Engineer: The target is NrdH-redoxin from Micrococcaceae: MCLAQRKKPSVDLKLLTKPECHLCAAAKQTMDEITSEYNIGWQEISTTDHPELAEQFAEEIPVLFINDKQRDFWVIDPARLRLMIEAGLES

The starting antibody Fv, numbered sequentially along its heavy (HC) and light (LC) chains, is: VH: QVQLQQPGAELVMPGASVKLSCKASGYSRSGQNMHWVKQRPGEGLEWIGEIYPLTDKINDNQKFKGKATLTVDKSSSTAYMQLSSLTSEDSAVYYCARESIDYYLSDALDYWGQGTSVTVSS VL: DIQMTQSPSSLSASLGGKVTITCKASQDINNLLAWYQHKPGKGPRLLIHYTSILQPGIPSRFSGSGSGRDYSFSISNLEPVDIATYYCLQEYSGYTFGAGTKLELK

The predicted pose of the binder on its target:
């Protein structure tokens, strides 16, 4: 039996942020606005708690992850985010 | 240009282990999953598994559980696959492949390494 | 596990002709299917993703279609550079390749 089967229906949203980051403030606002349209949540991951991620993603923050895959960065596009949420919910 | 660099060949003894590398360069993003694929001589492609750089989570083909171990060294942008307890059945070309983040409808493998030929000989 | 049944296993066709390759999944895969070209000594090349969307730089003589469990891939106006083995890949649950179709020219 294969336990590694992937199911596309779940939508797990995470945003990697850092302190003193004006792009992060804008990205959080976009996350709040769009996720409320679908009645779903999202999780903030701060580099303050994850110095390894600060190094790994230094040139890309803020970073949007959907189901732990990087899908957007810097400026989160609301239209693209809607499409990705809808695609994940329909699967 | 995105590039996935793999060594060309590895000659190994039965029962040993080998650790294959796949170094990503170019416009690769830090959060892109890396996949590994096997092809035995004269046979088709077979998916081994993928690793999530954010979480180190593995999604693998159950057939390779215990045979293949996937890791990533994030500081060098290098993915690794270790094959253990080698037999002649493991003689194959092994590809790494990058999962695209540009397609919101699919997770296609948009860039591939040229493959490492592993030969298990007595 | 999702099985992919790819047909035919080999194909012989003339320059300028058209060929069609099929893949059937053991369950619905919601159009999450890609097509790859593989030539000896090289890594596979992505041609089509999400059933029918051409990868940038791929000629429009390559096409894909299908839904549910049944998917098709076609090459029209065949050229010598199209000699290769072609694979489908489902990505709905895990990843499963079809067995491949070796294309030869007459």
């Amino acid at each position: 039996m294969c336990l590694a089967q992937r199911k596309k229906p779940s939508v797990d949203l995470k945003l990697l942020t850092k302190p003193e980051c004006h792009l992060c403030a804008a990205a959080k606002q976009t996350m709040d606005e769009i996720t409320s349209e679908y009645n779903i949540g999202w999780q903030e991951i701060s580099t303050t708690d994850h110095p390894e991620l600060a190094e790994q993603f230094a040139e890309e923050i803020p970073v949007l992850f959907i189901n732990d895959k990087q899908r957007d960065f810097w400026v989160i596009d609301p239209a693209r985010l809607r499409l990705m949420i809808e695609a994940g919910l329909e699967s | 240009q995105v590039q996935l660099q793999q060594p060309g060949a590895e000659l190994v003894m039965p029962g040993a282990s080998v650790k294959l590398s796949c170094k990503a360069s170019g416009y690769s993003r830090s959060g892109q999953n890396m996949h590994w694929v096997k092809q035995r001589p004269g046979e088709g492609l077979e998916w081994i598994g993928e690793i999530y750089p954010l979480t180190d989570k593995i999604n693998d083909n159950q057939k390779f559980k215990g045979k293949a171990t996937l890791t990533v060294d994030k500081s060098s942008s290098t993915a690794y696959m270790q094959l253990s307890s080698l037999t002649s059945e493991d003689s194959a070309v092994y590809y790494c492949a990058r999962e695209s983040i540009d397609y919101y409808l699919s997770d296609a493998l948009d860039y591939w390494g040229q493959g490492t030929s592993v030969t298990v000989s007595s | 596990d999702i099985q992919m049944t790819q047909s035919p296993s080999s194909l012989s066709a003339s320059l300028g002709g058209k060929v069609t390759i099929t893949c059937k999944a053991s369950q619905d895969i919601n159009n999450l299917l890609a097509w790859y070209q593989h030539k000896p000594g090289k890594g596979p090349r992505l041609l089509i993703h999400y059933t029918s969307i051409l990868q940038p730089g791929i000629p429009s003589r390559f096409s894909g279609s299908g839904s549910g469990r049944d998917y098709s891939f076609s090459i029209s106006n065949l050229e010598p550079v199209d000699i290769a083995t072609y694979y489908c890949l489902q990505e709905y649950s895990g990843y499963t390749f079809g067995a491949g179709t070796k294309l030869e020219l007459k």

Analyst: All structures and binding effects here are computational predictions, not experimental measurements.

Engineer: Say we engineer HC Leu54→Lys/Glu99→Pro into the binder. Gain, loss, or no real change?

Analyst: A large predicted loss, with no reliable binding pose. HC Leu54 normally rests against target Leu53, Phe65 and Asp68, and HC Glu99 forms a salt bridge with target Lys69. Adding charge to a greasy patch and removing that bridge could both hurt.

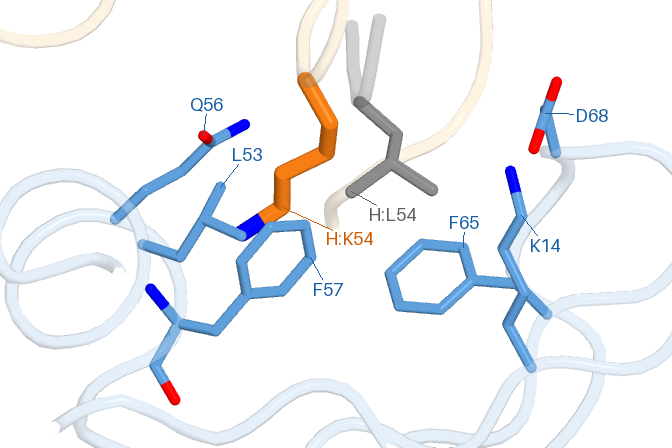
HC Leu54→Lys on the earlier pose, with the old side chain gray, the new one orange, and target residues including Leu53, Phe65 and Asp68 blue. These views use one predicted model apiece and draw its polar contacts as dashes; the discussion ignores those that don't recur across predictions.

Engineer: Is HC Tyr103→His a neutral change?

Analyst: Yes, it is predicted to be about neutral. Either ring only grazes target Arg71, though the binder shifts and HC Arg29 leaves target Gln70. We keep the starting design.

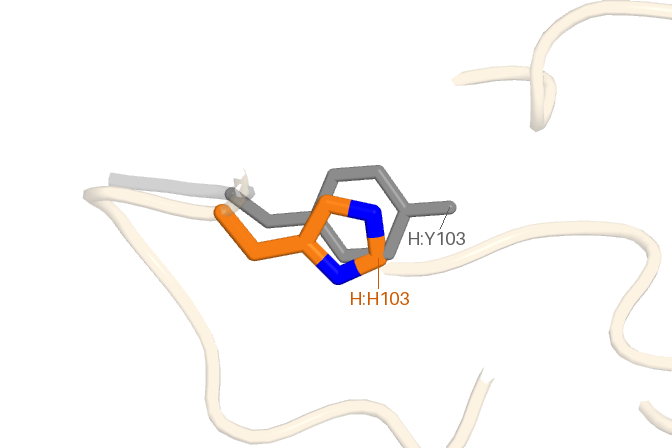
HC Tyr103→His, with no target residue near enough to draw.

Engineer: Is HC Tyr103→Trp/Asp107→Arg expected to increase affinity?

Analyst: No, a large decrease is expected, and no dependable pose emerges. HC Asp107 pairs with target Lys8, Lys69 and Arg71, so arginine there probably meets repulsion. The bulkier tryptophan may also contribute.

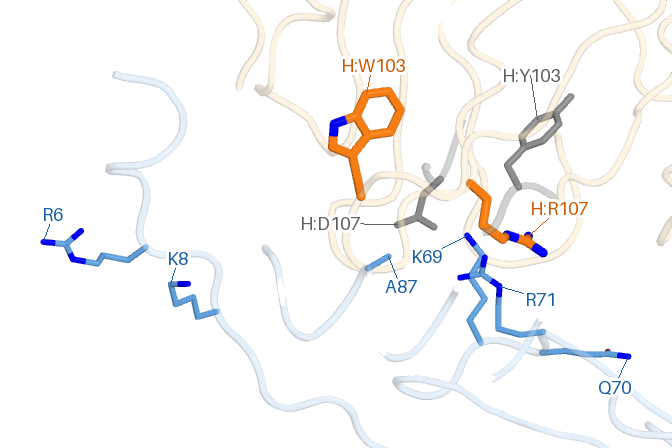
HC Tyr103→Trp/Asp107→Arg, with target residues including Lys8, Lys69 and Arg71.

Engineer: Good or bad for binding: HC Asn59→Phe/LC Leu32→Asn?

Analyst: Very bad, by prediction, leaving the pose uncertain. Neither original residue consistently touches the target, so the contacts don't explain it.

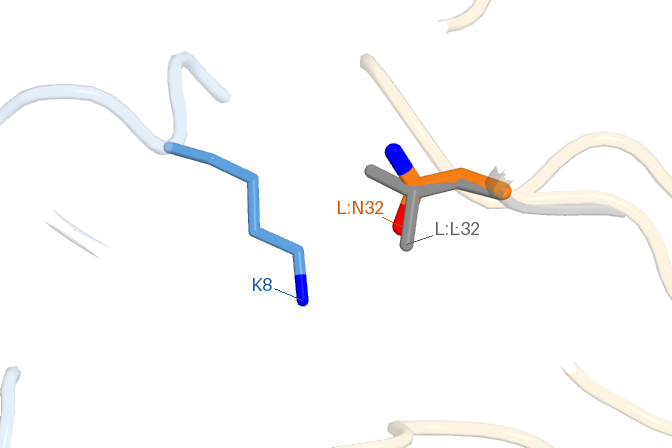
LC Leu32→Asn on the earlier pose, with target Lys8.

Engineer: What's the verdict on HC Leu54→Phe/LC Ile53→Thr?

Analyst: Favorable: stronger predicted binding, making this the best design so far. HC Phe54 keeps leucine's partners and also reaches target Lys14 and Phe57, while the HC Pro53 backbone gains a hydrogen bond to target Gln56. The ring plausibly fills this largely hydrophobic patch better. LC position 53 makes no lasting contact either way, but its effect isn't separated.

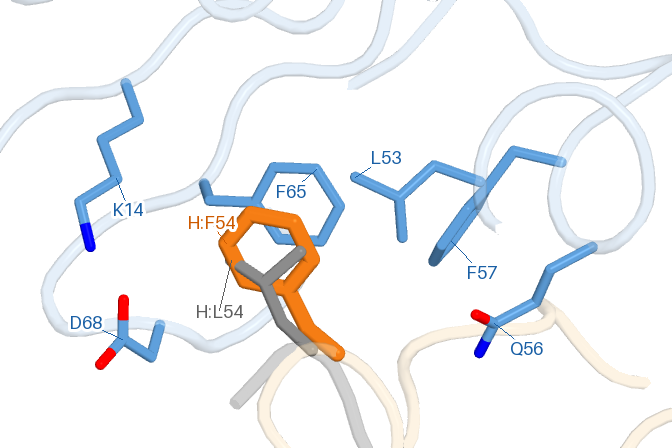
HC Leu54→Phe, with target Lys14, Leu53, Phe57, Phe65 and Asp68.

Engineer: What's the effect of HC Ser30→Thr/Gly31→Asn?

Analyst: Negative, and strongly so in the prediction. HC Ser30 hydrogen-bonds to target Glu60 and the Gln56 backbone, whereas threonine has no stable contact. HC Asn31 leans on target Phe57 in place of glycine's backbone bond to target Gln70. The binder shifts, pulling HC Arg29 off target Gln70 and Phe73. This loop may need small residues to sit close.

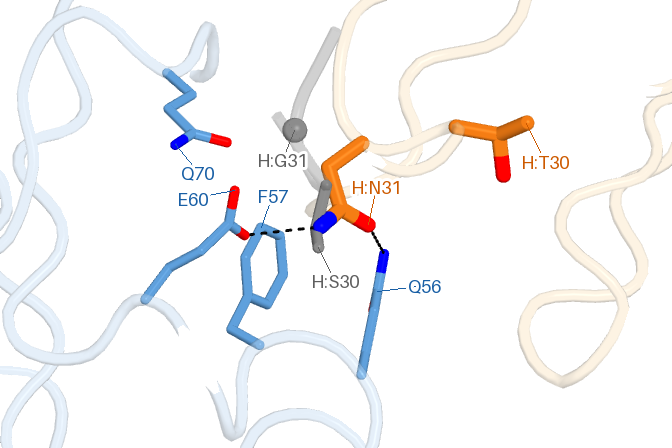
HC Ser30→Thr/Gly31→Asn, with the old binder laid onto the new pose, near target Gln56, Phe57, Glu60 and Gln70.

Engineer: Suppose we make HC Phe54→Leu/LC Tyr92→Phe. Gain, loss, or no real change?

Analyst: A predicted loss. Leucine gives up target Lys14 and Phe57, and LC position 92 loses a faint contact with target Lys7. HC Gly31 gains a backbone bond to target Gln70, but HC Ile101 loses its bond to target Arg80. This supports the ring's value at HC position 54 without isolating it.

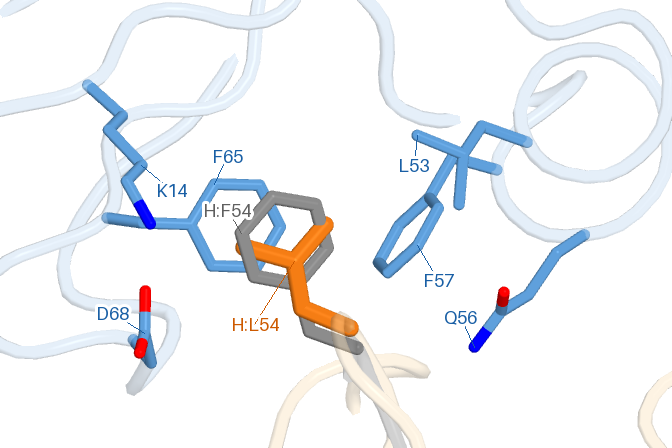
HC Phe54→Leu, with target Lys14, Leu53, Phe57 and Phe65.

Engineer: Is HC Pro53→Leu neutral as far as binding goes?

Analyst: No, it's predicted to be beneficial, and it becomes the best design so far. The position's backbone bond to target Gln56 stays, and HC Ser30 and Lys74 add hydrogen bonds to that residue. HC Ile101 trades its bond to target Arg80 for contact with target Arg71. Removing the rigid proline may let neighboring residues settle better.

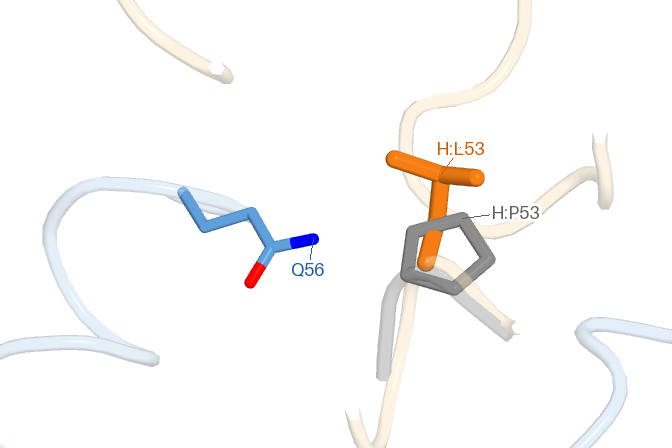
HC Pro53→Leu beside target Gln56.

Engineer: Should we expect higher affinity from HC Arg29→Ser/Tyr103→His/LC Gly94→Asp?

Analyst: Yes, an increase is expected, and all three carry forward into the best design so far. The contacts explain little. HC Ser29 only skims target Gln70 and Phe73, where arginine sat firmly. HC His103 gives up the contacts tyrosine has by now made with target Arg80 and Met84, and LC Asp94 has no regular partner. The HC Ser106 backbone does gain a hydrogen bond to target Arg71, but no single mutation can be credited.

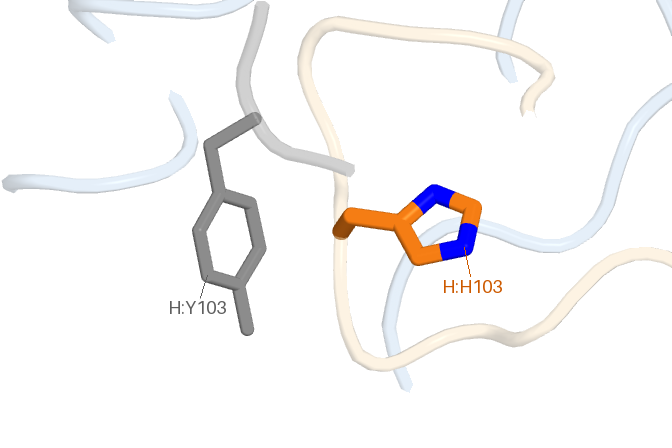
HC Tyr103→His, with the old binder laid onto the new pose and no target residue near enough to draw.

Engineer: Good or bad: HC Ser28→Asn/Tyr52→Lys/LC Tyr92→Lys?

Analyst: Predicted to be very bad. HC Tyr52 lies against target Asp68 and Lys69, while lysine merely brushes target Asn67, perhaps repelled by Lys69. HC Asn28 bonds to target Gln56 and Glu60, but the pose moves and HC Ser30 loses hydrogen bonds to those same residues. LC position 92 stays out of contact.

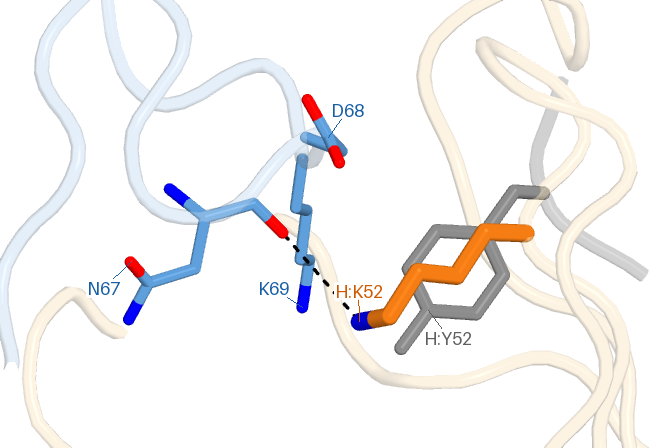
HC Tyr52→Lys, with target Asn67, Asp68 and Lys69.

Engineer: What's the binding verdict on HC Ser28→Phe/Glu50→Leu/Tyr104→Gln?

Analyst: Unfavorable: weaker predicted binding, in a different pose. HC Leu50 cannot keep glutamate's salt bridge with target Lys69. HC Tyr104 covers target Arg80, Leu83 and Met84 on a helix, whereas glutamine just grazes target Ala87. HC Phe28 finds no partner. Both the lost charge pair and the lost ring are plausible causes.

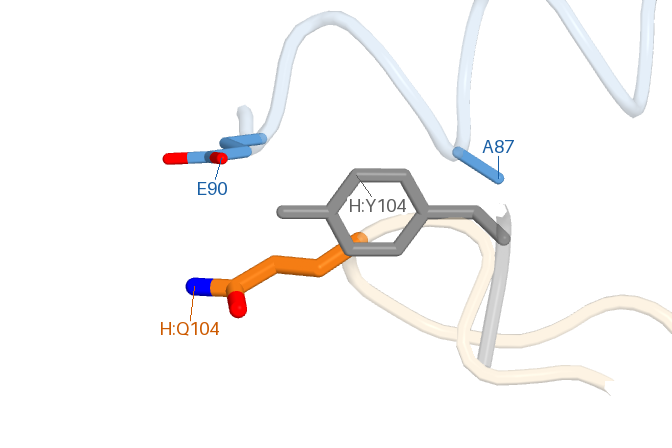
HC Tyr104→Gln, with the old binder laid onto the new pose, near target Ala87 and Glu90.

Engineer: What does HC Leu53→Pro/Ile58→Thr do to binding?

Analyst: Negative, by a large predicted margin. The backbone bond to target Gln56 survives, and HC position 58 remains out of contact. Farther off, HC Leu105 leaves target Met84 and HC Ser106 loses target Arg71, although LC Tyr92 picks up target Arg6. That fits an indirect cost of proline, though threonine may share the blame.

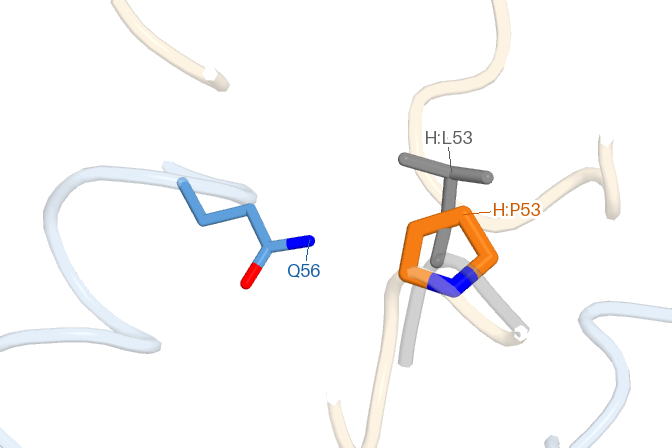
HC Leu53→Pro beside target Gln56.

Engineer: Say we introduce HC Phe54→Tyr. Gain, loss, or no real change?

Analyst: A large predicted loss. Tyrosine keeps most of phenylalanine's partners but loses target Phe57. HC Leu105 also leaves target Met84, while LC Tyr92 meets target Arg6. The only chemical difference is a hydroxyl, which suggests the patch is too tight or too nonpolar for it.

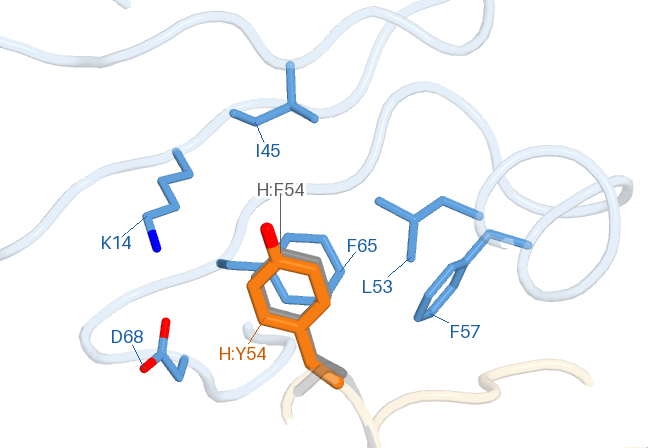
HC Phe54→Tyr, with target Lys14, Ile45, Leu53, Phe57 and Phe65.

Engineer: Is HC Ser28→Arg/Ser30→Leu/LC Ser93→Ala a neutral change?

Analyst: No, it's predicted to be highly detrimental. HC Arg28 gains a salt bridge with target Glu59, and LC Ala93 brushes target Ala4 and Gln5. But HC Leu30 only rests on target Gln56, dropping serine's hydrogen bonds to target Gln56, Glu60 and Gln70. HC Gly31, Leu105 and Ser106 lose contacts too. The new charge pair apparently cannot repay that.

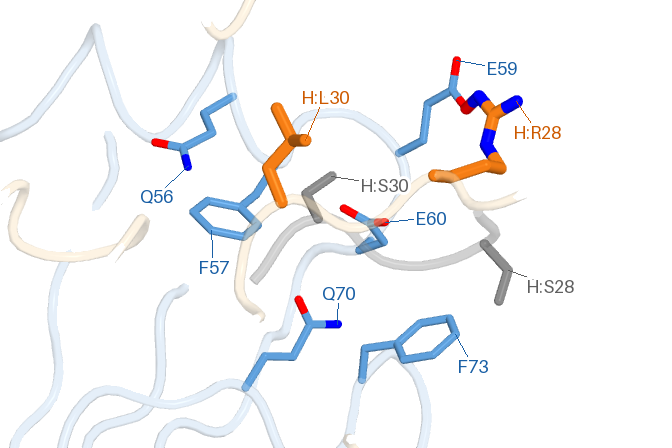
HC Ser28→Arg/Ser30→Leu, with target Gln56, Glu59, Glu60 and Gln70.

Engineer: Is HC Ser28→Val/Asp107→Glu/LC Asn30→Leu expected to raise affinity?

Analyst: No, a decrease is expected. HC Glu107 keeps the salt bridge to target Lys69 but misses target Arg71, so length may matter as well as charge. HC Val28, like serine, hardly reaches target Glu60. LC Leu30 sits more firmly on target Ser91, and HC Leu105 moves from target Met84 to Ala87.

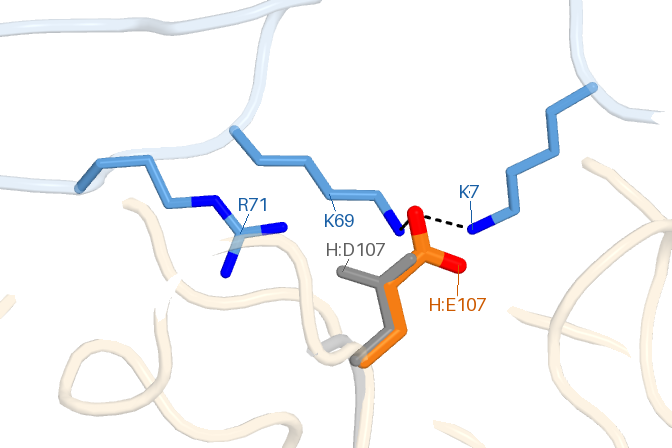
HC Asp107→Glu, with target Lys7, Lys69 and Arg71.

Engineer: Good or bad for binding: HC Phe54→Tyr/LC Ser93→Phe?

Analyst: Very bad in the prediction, with no trustworthy pose. LC Ser93 has no consistent contact to lose, and the tyrosine is already costly alone, so it may account for much of this.

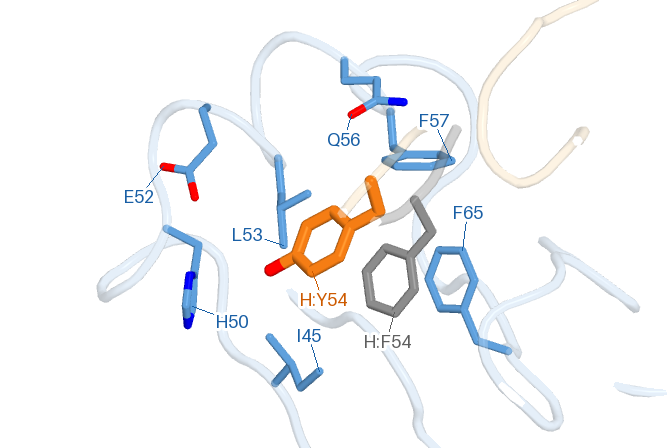
HC Phe54→Tyr on the earlier pose, with target Ile45, Leu53, Phe57 and Phe65.

Engineer: Which design is best overall?

Analyst: The one carrying HC Arg29→Ser/Pro53→Leu/Leu54→Phe/Tyr103→His and LC Ile53→Thr/Gly94→Asp. It is predicted to bind far better than the start, with a confidently modelled interface: VH: QVQLQQPGAELVMPGASVKLSCKASGYSSSGQNMHWVKQRPGEGLEWIGEIYLFTDKINDNQKFKGKATLTVDKSSSTAYMQLSSLTSEDSAVYYCARESIDHYLSDALDYWGQGTSVTVSS VL: DIQMTQSPSSLSASLGGKVTITCKASQDINNLLAWYQHKPGKGPRLLIHYTSTLQPGIPSRFSGSGSGRDYSFSISNLEPVDIATYYCLQEYSDYTFGAGTKLELK

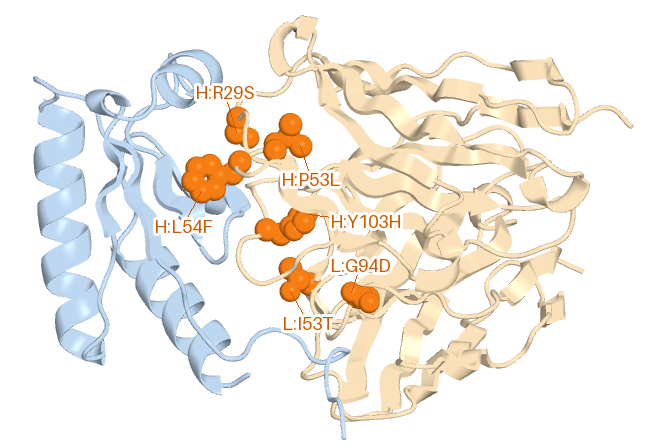
The final complex, with the target pale blue, the binder pale orange, and side chains that differ from the start as orange spheres.

Engineer: What does this target want from a binder?

Analyst: The predictions favor an interface carried mostly by the HC. Phenylalanine at HC position 54 suits the patch around target Leu53, Phe57 and Phe65, with leucine preferred over proline at HC position 53. Small HC Ser30 and Gly31 supply hydrogen bonds to target Gln56, Glu60 and Gln70. Acidic HC Glu50, Glu99 and Asp107 surround target Lys69, with the aspartate also reaching target Arg71. HC Tyr52 lies over target Asp68 and Lys69, while HC Tyr104 and Leu105 cover target Leu83 and Met84.

They argue against a hydroxyl or positive charge at HC position 54, larger residues at HC positions 30 and 31, losing the rings at HC positions 52 and 104, and removing acids or adding positive charge near target Lys69. Most of these cautions come from combined mutations, so they remain inferences.